# Shaping a nanobody against YgiN

A phenylalanine lies amid glutamates and small nonpolar residues at a mostly helical site on the quinol monooxygenase YgiN from Actinomycetes. The binder is a nanobody, numbered sequentially along its chain rather than by an antibody scheme. Every structure and binding outcome here comes from computational prediction, not measurement.

Target sequence: MTVDRGQWTLLEAQPGKGDVLAEFLRECHGLAASETGTVAWLALRLSETTFGLLATFQGEPARRVHLAGAIPAGIAHAAGELLAGEPDSRPVDILGAT

Starting nanobody: QVQLVESGGGLVQPGGSLRLSCAASGFTIDDYIMGWFRQDPGKEREFVAALYEKIGFTAYADSVKGRFTISRDNAKNTLYLQMNNPKPEDTAVYYCARIRGLPYWDSPENVDYWGQGTQVTVSS

Modelled complex:
């Protein structure tokens, strides 16, 4: 079983909305727990207003399911209220995981 | 025993104002996402406004932005909807709601508890 695919997303909160975005992402953890194809889902706070998301998968099909799932949809839904701009999201290869 | 009891509905003229109240019991409203939804006969409930006081979150449906204001009185454990400049299209039964969580504050499916509703009628 090889975790070899991921999705990396950068989020920038609107000014003054960093703590609100942090709580929003904590709520998204419940959605990640129900995605059986998502091996790990990490929400990272890089600064007061900058956040990173890393989701990891065994293969490309699981990544596509995640991208069509509730978490990306929820973030897109909240963008006008919470984000300063569009999420910067990209696929990544996982070179090693323990 | 969670309860939400709406009051303050009634008849209002276009351009007037009306304030709805929702008395909550069995929980502290500041700790939850609270909201207002409304429903026309034969249609699904639609989102009006939400407030999560704990983290400073507020959201409004586009159709009511600038006209309606959600607020609360923590001492009375009461949620309010101030409806300014109401239009005939705002005629509906208004429901107080405790919303399960983010990110879908505006989906009726994400509501834990509903009030019984209060009728607002904006005369044409």
């Amino acid at each position: 079983m090889t975790v070899d695919r991921g999705q990396w997303t950068l989020l920038e909160a609107q000014p003054g909305k960093g703590d609100v975005l942090a709580e929003f992402l904590r709520e998204c953890h419940g959605l990640a727990a129900s995605e059986t194809g998502t091996v790990a889902w990490l929400a990272l706070r890089l600064s007061e207003t900058t956040f990173g998301l890393l989701a990891t998968f065994q293969g490309e099909p699981a990544r596509r399911v995640h991208l069509a799932g509730a978490i990306p949809a929820g973030i897109a839904h909240a963008a006008g209220e919470l984000l300063a701009g569009e999420p910067d999201s990209r696929p990544v290869d996982i070179l090693g995981a323990t | 025993q969670v309860q939400l009891v709406e009051s303050g509905g009634g008849l209002v003229q276009p351009g007037g104002s009306l304030r709805l109240s929702c008395a909550a019991s069995g929980f502290t409203i500041d700790d939850y996402i609270m909201g207002w939804f409304r429903q026309d006969p034969g249609k699904e409930r639609e989102f009006v406004a939400a407030l999560y006081e704990k983290i400073g979150f507020t959201a409004y449906a586009d159709s009511v932005k600038g006209r309606f204001t959600i607020s609360r009185d923590n001492a009375k454990n009461t949620l309010y909807l101030q409806m300014n400049n109401p239009k005939p299209e705002d005629t509906a039964v208004y429901y107080c709601a405790r919303i399960r969580g983010l990110p879908y504050w505006d989906s009726p499916e994400n509501v834990d508890y509903w009030g019984q509703g209060t009728q607002v009628t904006v005369s044409s």

Each variant is built from the incumbent, the best design so far, and compared with it. Substitutions are always in the nanobody, in its binding loops CDR2 and CDR3, and the residues they touch belong to the target.

## Variant 1

Problem: In CDR2, Phe57 rests against the target's Val20 and Leu82. In CDR3, Gly101 has no lasting contact, while Tyr104 lies on Gly74 and hydrogen-bonds to the backbone of Ala70 and Gly74. What comes of tyrosine in place of Phe57, leucine in place of Gly101 and lysine in place of Tyr104?

Solution: Predicted affinity falls, and the starting design stays. No reliable bound structure emerges. A hydroxyl near nonpolar residues, a stiffer loop or the missing ring could each be responsible.

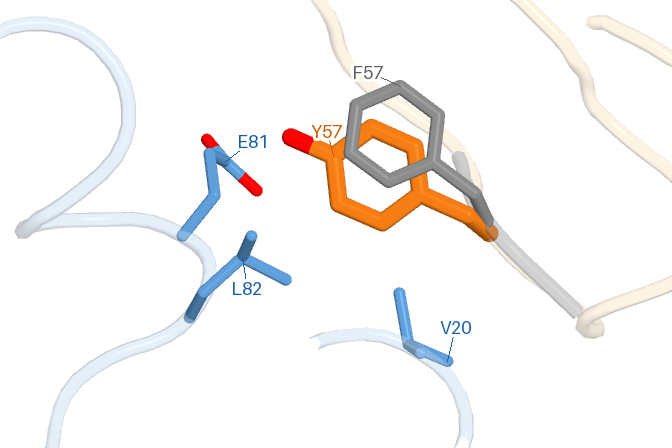
Tyrosine (orange) in place of Phe57 (gray), overlaid on the incumbent's pose, with target Val20, Glu81 and Leu82 in blue. In every panel, a dashed line is a polar contact in that particular model; the description keeps to bonds found in a majority of the models.

## Variant 2

Problem: Tyr52 in CDR2 makes no consistent contact, whereas Tyr104 bonds to the target's backbone. How does leucine in place of Tyr52 fare alongside arginine in place of Tyr104?

Solution: The predicted loss is large, and the binding geometry is uncertain. Arginine can donate hydrogen bonds, but may lie less well than a ring over the target's Gly74.

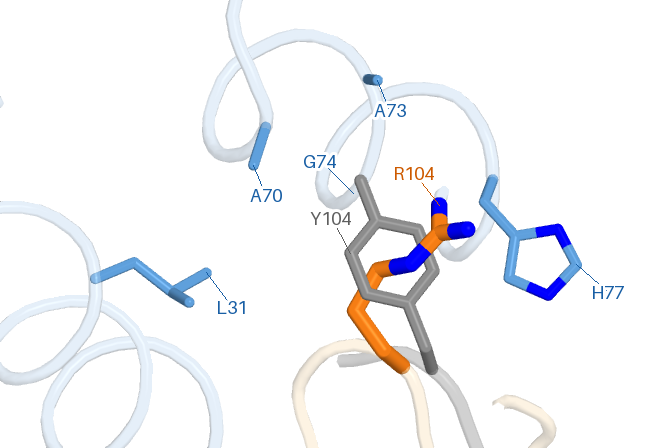
Arginine in place of Tyr104, with target Ala70, Gly74 and His77.

## Variant 3

Problem: Leu102 in CDR3 leans on the target's Phe24 and Glu27, and Tyr52 still lacks a regular partner. What follows from isoleucine in place of Tyr52 and proline in place of Leu102?

Solution: Predicted binding is greatly reduced, with no dependable placement. Proline shortens the side chain and constrains the backbone, which might distort CDR3, though its effect is not isolated.

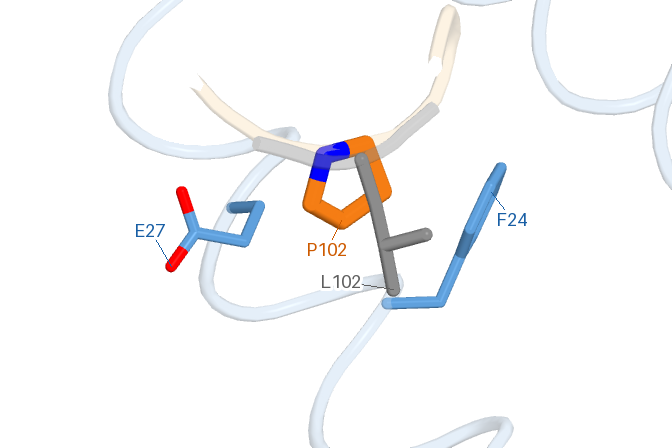
Proline in place of Leu102, with target Phe24 and Glu27.

## Variant 4

Problem: Ala59 in CDR2 grazes the target's Glu81, Tyr104 covers Gly74, and Asp106 in CDR3 hydrogen-bonds to His77. What happens with glycine in place of Ala59, leucine in place of Tyr104 and asparagine in place of Asp106?

Solution: The combination is computed to be unfavorable, and the complex is poorly defined. Leucine cannot form tyrosine's side-chain hydrogen bonds, and neutral asparagine may suit the histidine less well.

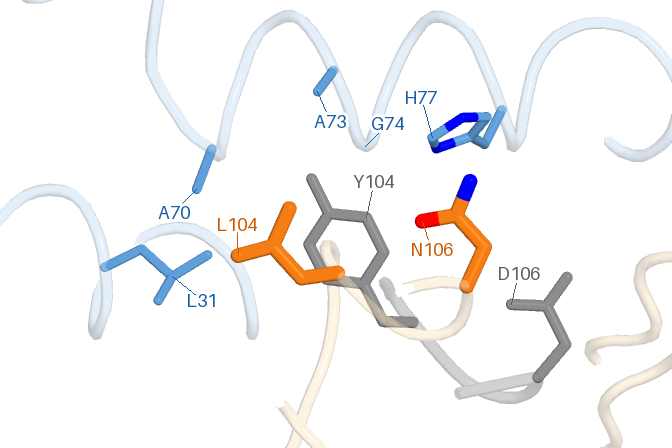
Leucine in place of Tyr104 and asparagine in place of Asp106, with target Ala70, Gly74 and His77.

## Variant 5

Problem: Pro103 in CDR3 touches the target's Phe24, Leu31 and Gly74. What is the effect of methionine in place of Pro103?

Solution: Predicted affinity rises sharply, making this the incumbent. Met103 keeps those contacts, reaches the target's Cys28 and forms a backbone hydrogen bond to Glu27. The binder's Leu102 also gains a backbone bond to Glu27 and contact with Glu23, and Tyr104 bonds to the backbone of Ala73, although Trp105 loses His77. The longer nonpolar side chain probably fills the space between the helices, while replacing proline supplies a backbone NH.

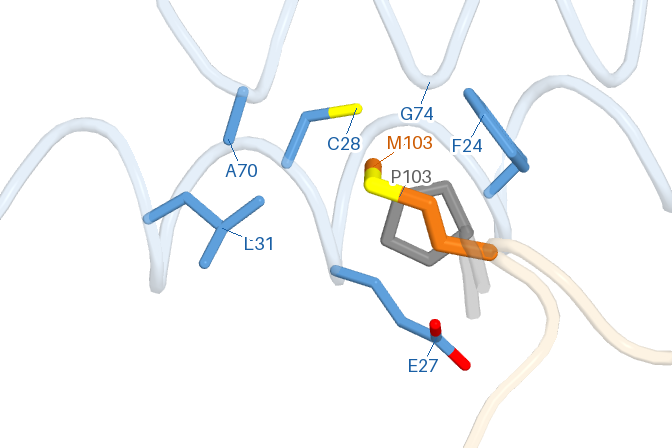
Methionine in place of Pro103, with target Phe24, Glu27, Cys28 and Leu31.

## Variant 6

Problem: Gly101 now brushes the target's Glu27, Leu102 spans Glu23, Phe24 and Glu27, and Met103 sits among Phe24, Cys28, Leu31 and Gly74. What results from arginine in place of Gly101, valine in place of Leu102 and histidine in place of Met103?

Solution: A large predicted loss follows, without a trustworthy model of the complex. Valine has less reach and histidine brings polar atoms into nonpolar surroundings, but the causes cannot be separated.

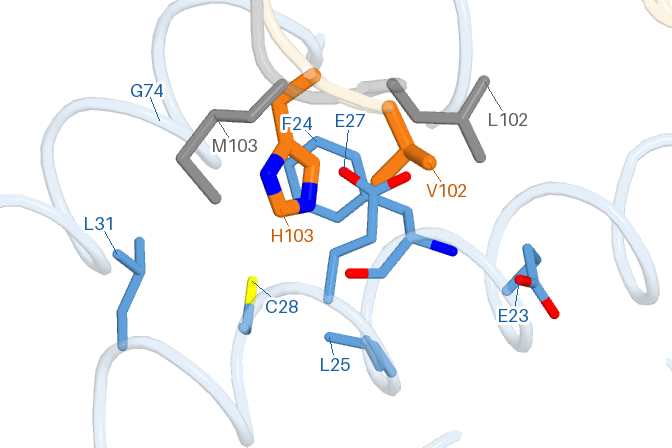
Valine in place of Leu102 and histidine in place of Met103, overlaid on the incumbent's pose, with target Phe24, Glu27 and Leu31.

## Variant 7

Problem: Tyr52 skims the target's Glu23, Leu102 touches Glu23, Phe24 and Glu27, and Asp106 bonds to His77. How do arginine in place of Tyr52, lysine in place of Leu102 and asparagine in place of Asp106 perform together?

Solution: Predicted affinity falls steeply, and the nanobody finds no settled position. Positive charge might seem to suit the glutamates, but leucine's fit against Phe24 may matter more.

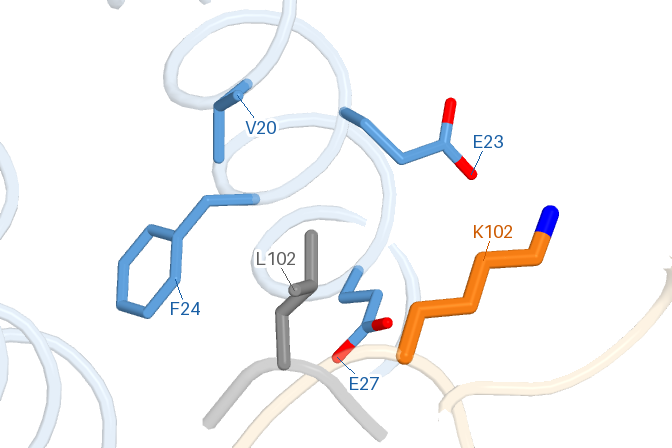
Lysine in place of Leu102, overlaid on the incumbent's pose, with target Glu23, Phe24 and Glu27.

## Variant 8

Problem: Phe57 contacts the target's Val20, Thr58 in CDR2 just reaches Glu81, and Leu102 lies against Glu23, Phe24 and Glu27. What comes of tyrosine in place of Phe57, isoleucine in place of Thr58 and phenylalanine in place of Leu102?

Solution: The set is computed to be strongly unfavorable. Its contacts cannot be read reliably, but a rigid ring may not fit leucine's space.

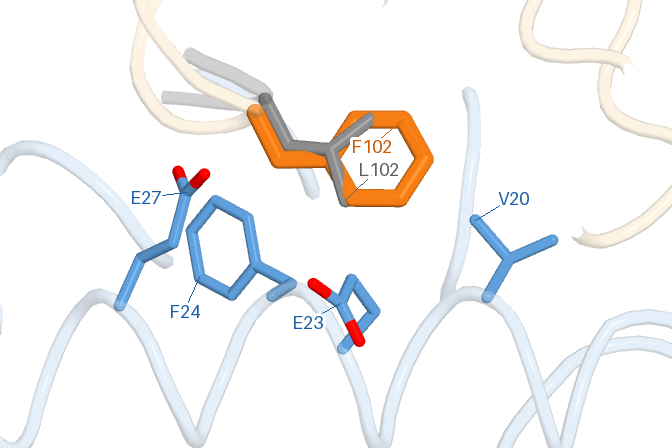
Phenylalanine in place of Leu102, with target Val20, Glu23, Phe24 and Glu27.

## Variant 9

Problem: Leu102 has its backbone bond to the target's Glu27, and Tyr104 bonds to the backbone of Ala73 while touching Gly74 and His77. What happens with arginine in place of Leu102 and tryptophan in place of Tyr104?

Solution: Predicted binding is much reduced. Arg102 forms a salt bridge with the target's Glu23 and still touches Phe24 and Glu27, and Trp104 covers Ala73, Gly74 and His77. Both positions lose their hydrogen bonds involving backbone, however. That may outweigh the salt bridge and the gains elsewhere, including a backbone bond from the binder's Met103 to His77.

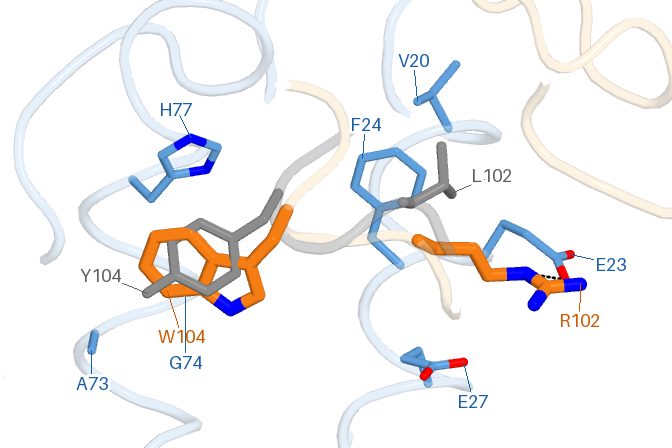
Arginine in place of Leu102 and tryptophan in place of Tyr104, with target Glu23, Phe24, Ala73 and His77.

## Variant 10

Problem: Ala59 lightly touches the target's Glu81, and Leu102 nestles against Glu23, Phe24 and Glu27. What follows from aspartate in place of Ala59 and tyrosine in place of Leu102?

Solution: The predicted loss is large, and no convincing complex forms. Aspartate could repel Glu81, and tyrosine could crowd position 102.

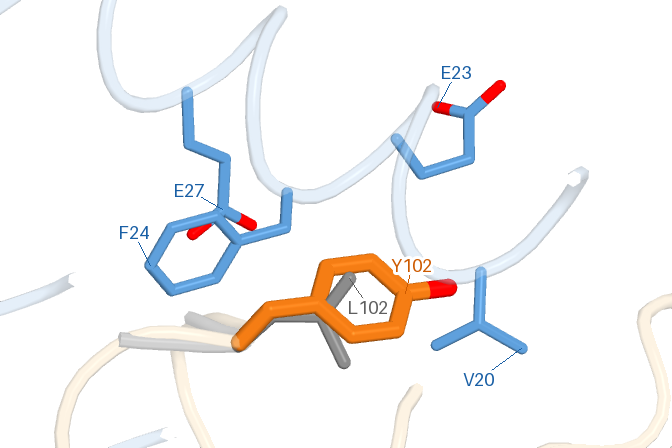
Tyrosine in place of Leu102, with target Glu23, Phe24 and Glu27.

## Variant 11

Problem: Tyr104 reaches the target's Ala73 backbone, Gly74 and His77. What is the effect of serine in place of Tyr104?

Solution: Predicted affinity falls a long way. Ser104 holds no lasting contact with the target. As the only substitution, it shows that a hydroxyl alone is insufficient here: the ring probably provides both contact surface and the reach to deliver that hydroxyl.

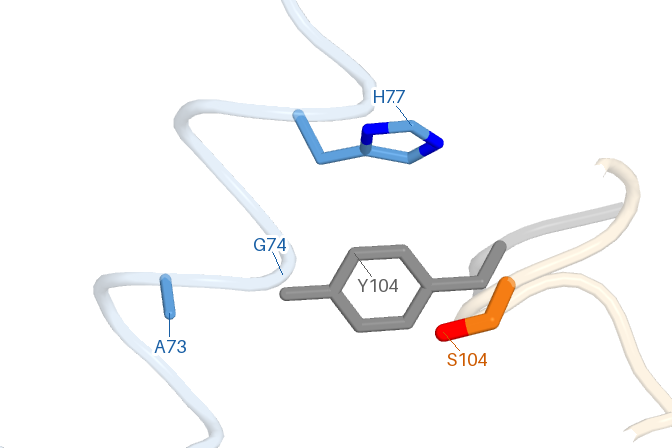
Serine in place of Tyr104, with target Ala73, Gly74 and His77.

## Variant 12

Problem: Thr58 and Ala59 graze the target's Glu81, and Tyr104 lies along Gly74 and His77. How do glycine in place of Thr58, phenylalanine in place of Ala59 and glutamate in place of Tyr104 fare?

Solution: They are computed to be highly unfavorable. Gly58 disengages, Glu104 scarcely meets the target's His77, and Met103 loses Gly74. Phe59 settles against Glu81, Tyr52 bonds to Glu23 and Phe57 reaches Lys17, but these CDR2 gains apparently cannot offset the loosening of CDR3.

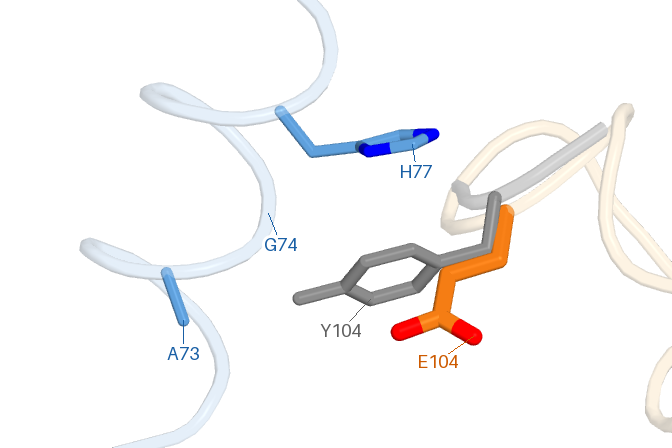
Glutamate in place of Tyr104, with target Ala73, Gly74 and His77.

## Variant 13

Problem: Ile55 in CDR2 rests on the target's Val20 and Glu23. Met103 touches Phe24, Cys28, Leu31 and Gly74, with a backbone bond to Glu27. What results from lysine in place of Ile55 and isoleucine in place of Met103?

Solution: Predicted binding is improved, and this becomes the incumbent. Lys55 keeps the target's Val20 and forms a salt bridge with Glu23. Ile103 trades Gly74 for contact with Glu27 and retains the rest. Phe57 and Trp105 regain Leu82 and His77 respectively, while Tyr104 loses its bond to Ala73. Pairing charges while keeping position 103 nonpolar plausibly helps, but neither substitution can take sole credit.

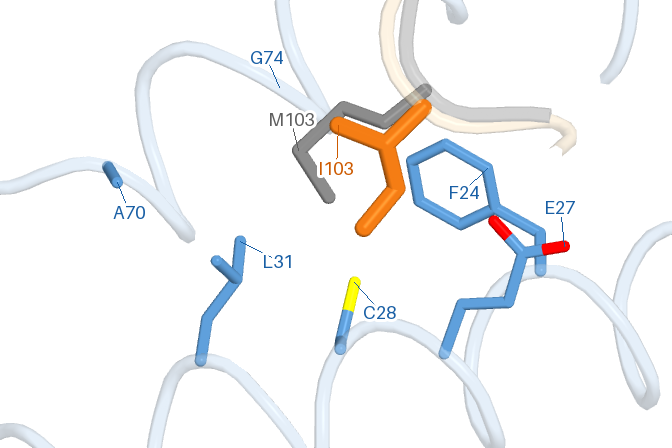
Isoleucine in place of Met103, with target Phe24, Glu27, Cys28 and Leu31.

## Variant 14

Problem: Leu102 now touches the target's Val20, Glu23 and Phe24, Ile103 extends to Cys28 and Leu31, and Tyr104 meets Gly74 and His77. What happens with valine in place of Leu102, threonine in place of Ile103 and serine in place of Tyr104?

Solution: Predicted affinity falls markedly. The backbone bonds to the target's Glu27 survive, but Val102 loses Val20, Thr103 loses Cys28 and Leu31, and Ser104 disengages. Backbone bonding seems insufficient without side chains that fill the site.

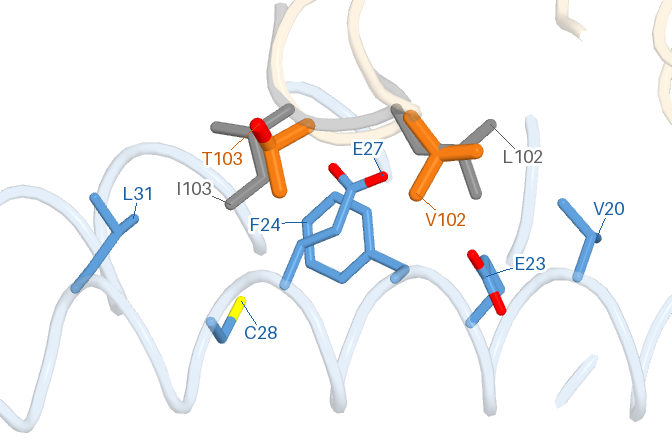
Valine in place of Leu102 and threonine in place of Ile103, with target Val20, Phe24, Cys28 and Leu31.

## Variant 15

Problem: Tyr52 hydrogen-bonds to the target's Glu23, Lys55 forms a salt bridge with it, and Ile103 touches Phe24, Glu27, Cys28 and Leu31. What comes of lysine in place of Tyr52, isoleucine in place of Lys55 and tyrosine in place of Ile103?

Solution: A predicted gain makes this the incumbent. Lys52 takes over the salt bridge, and Ile55 lies against the target's Val20 and Glu23. Tyr103 gives up Phe24 and Cys28 but keeps Leu31 and the backbone bond to Glu27, touches Ala70 and Gly74, and hydrogen-bonds to Ala70's backbone. Tyr104 recovers its bond to Ala73, while Phe57 loses Leu82. Linking the helices through Tyr103 may help, though the substitutions are not tested separately.

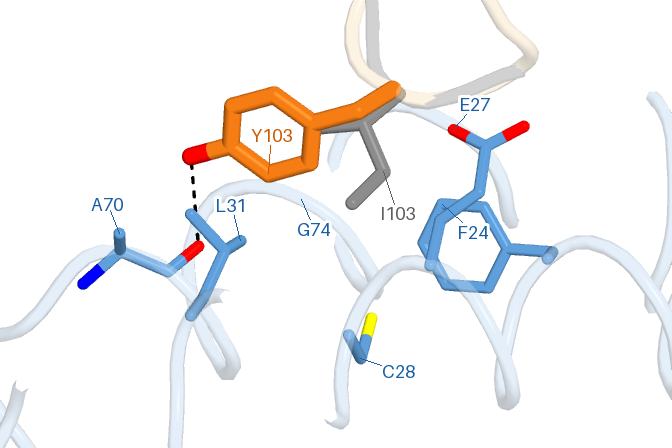
Tyrosine in place of Ile103, with target Glu27, Leu31, Ala70 and Gly74.

## Variant 16

Problem: Tyr104 covers the target's Ala73, Gly74 and His77, and Trp105 in CDR3 lies along His77, Ala78 and Glu81. What follows from asparagine in place of Tyr104 and tyrosine in place of Trp105?

Solution: Predicted binding is greatly reduced. Asn104 has no regular partner and Tyr105 only brushes the target's Glu81, although Tyr103 gains Phe24. The smaller side chains probably leave too much of this helix uncovered.

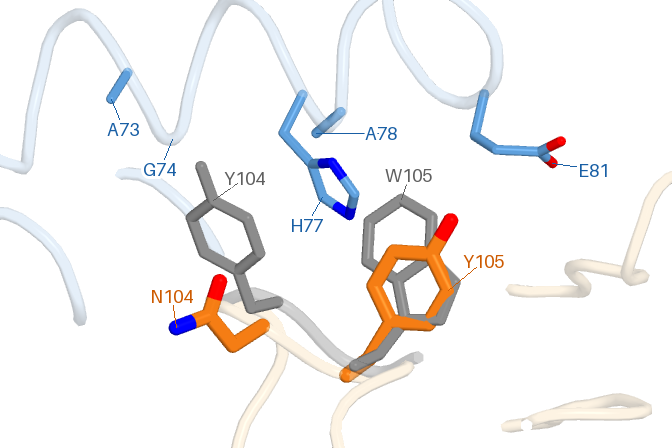
Asparagine in place of Tyr104 and tyrosine in place of Trp105, with target Gly74, His77, Ala78 and Glu81.

## The resulting design

Variant 15 is the overall best, with a confidently modelled interface and a large predicted gain over the start. It differs from the start by lysine in place of Tyr52 and tyrosine in place of Pro103.

Final nanobody: QVQLVESGGGLVQPGGSLRLSCAASGFTIDDYIMGWFRQDPGKEREFVAALKEKIGFTAYADSVKGRFTISRDNAKNTLYLQMNNPKPEDTAVYYCARIRGLYYWDSPENVDYWGQGTQVTVSS

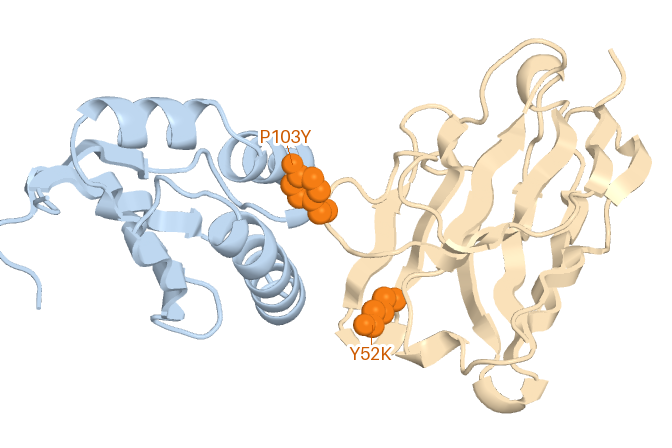
The final complex, with the target pale blue, the nanobody pale orange and side chains that differ from the start as orange spheres.

## What the target wants

The predictions favor an interface carried by CDR3. Leucine suits binder position 102, against the target's Val20, Glu23 and Phe24. Position 103 favors a sizeable, largely nonpolar side chain that reaches Leu31, such as methionine, isoleucine or tyrosine. Both positions form backbone bonds to Glu27. The binder's Tyr104 supplies a ring over Gly74 and a bond to Ala73's backbone, Trp105 covers His77, Ala78 and Glu81, and Asp106 bonds to His77.

Around this core, the better-predicted designs pair a lysine at binder position 52 or 55 with the target's Glu23, keep Ile55 or lysine's hydrocarbon stem beside Val20 along with Phe57, and retain the framework Lys65 salt bridge to Glu81.

The predictions argue against proline at position 103, against shrinking the CDR3 aromatics, and against adding charge at the expense of fit. Every variant replacing Leu102 or Tyr104 brings a predicted loss, although only serine in place of Tyr104 is tested alone.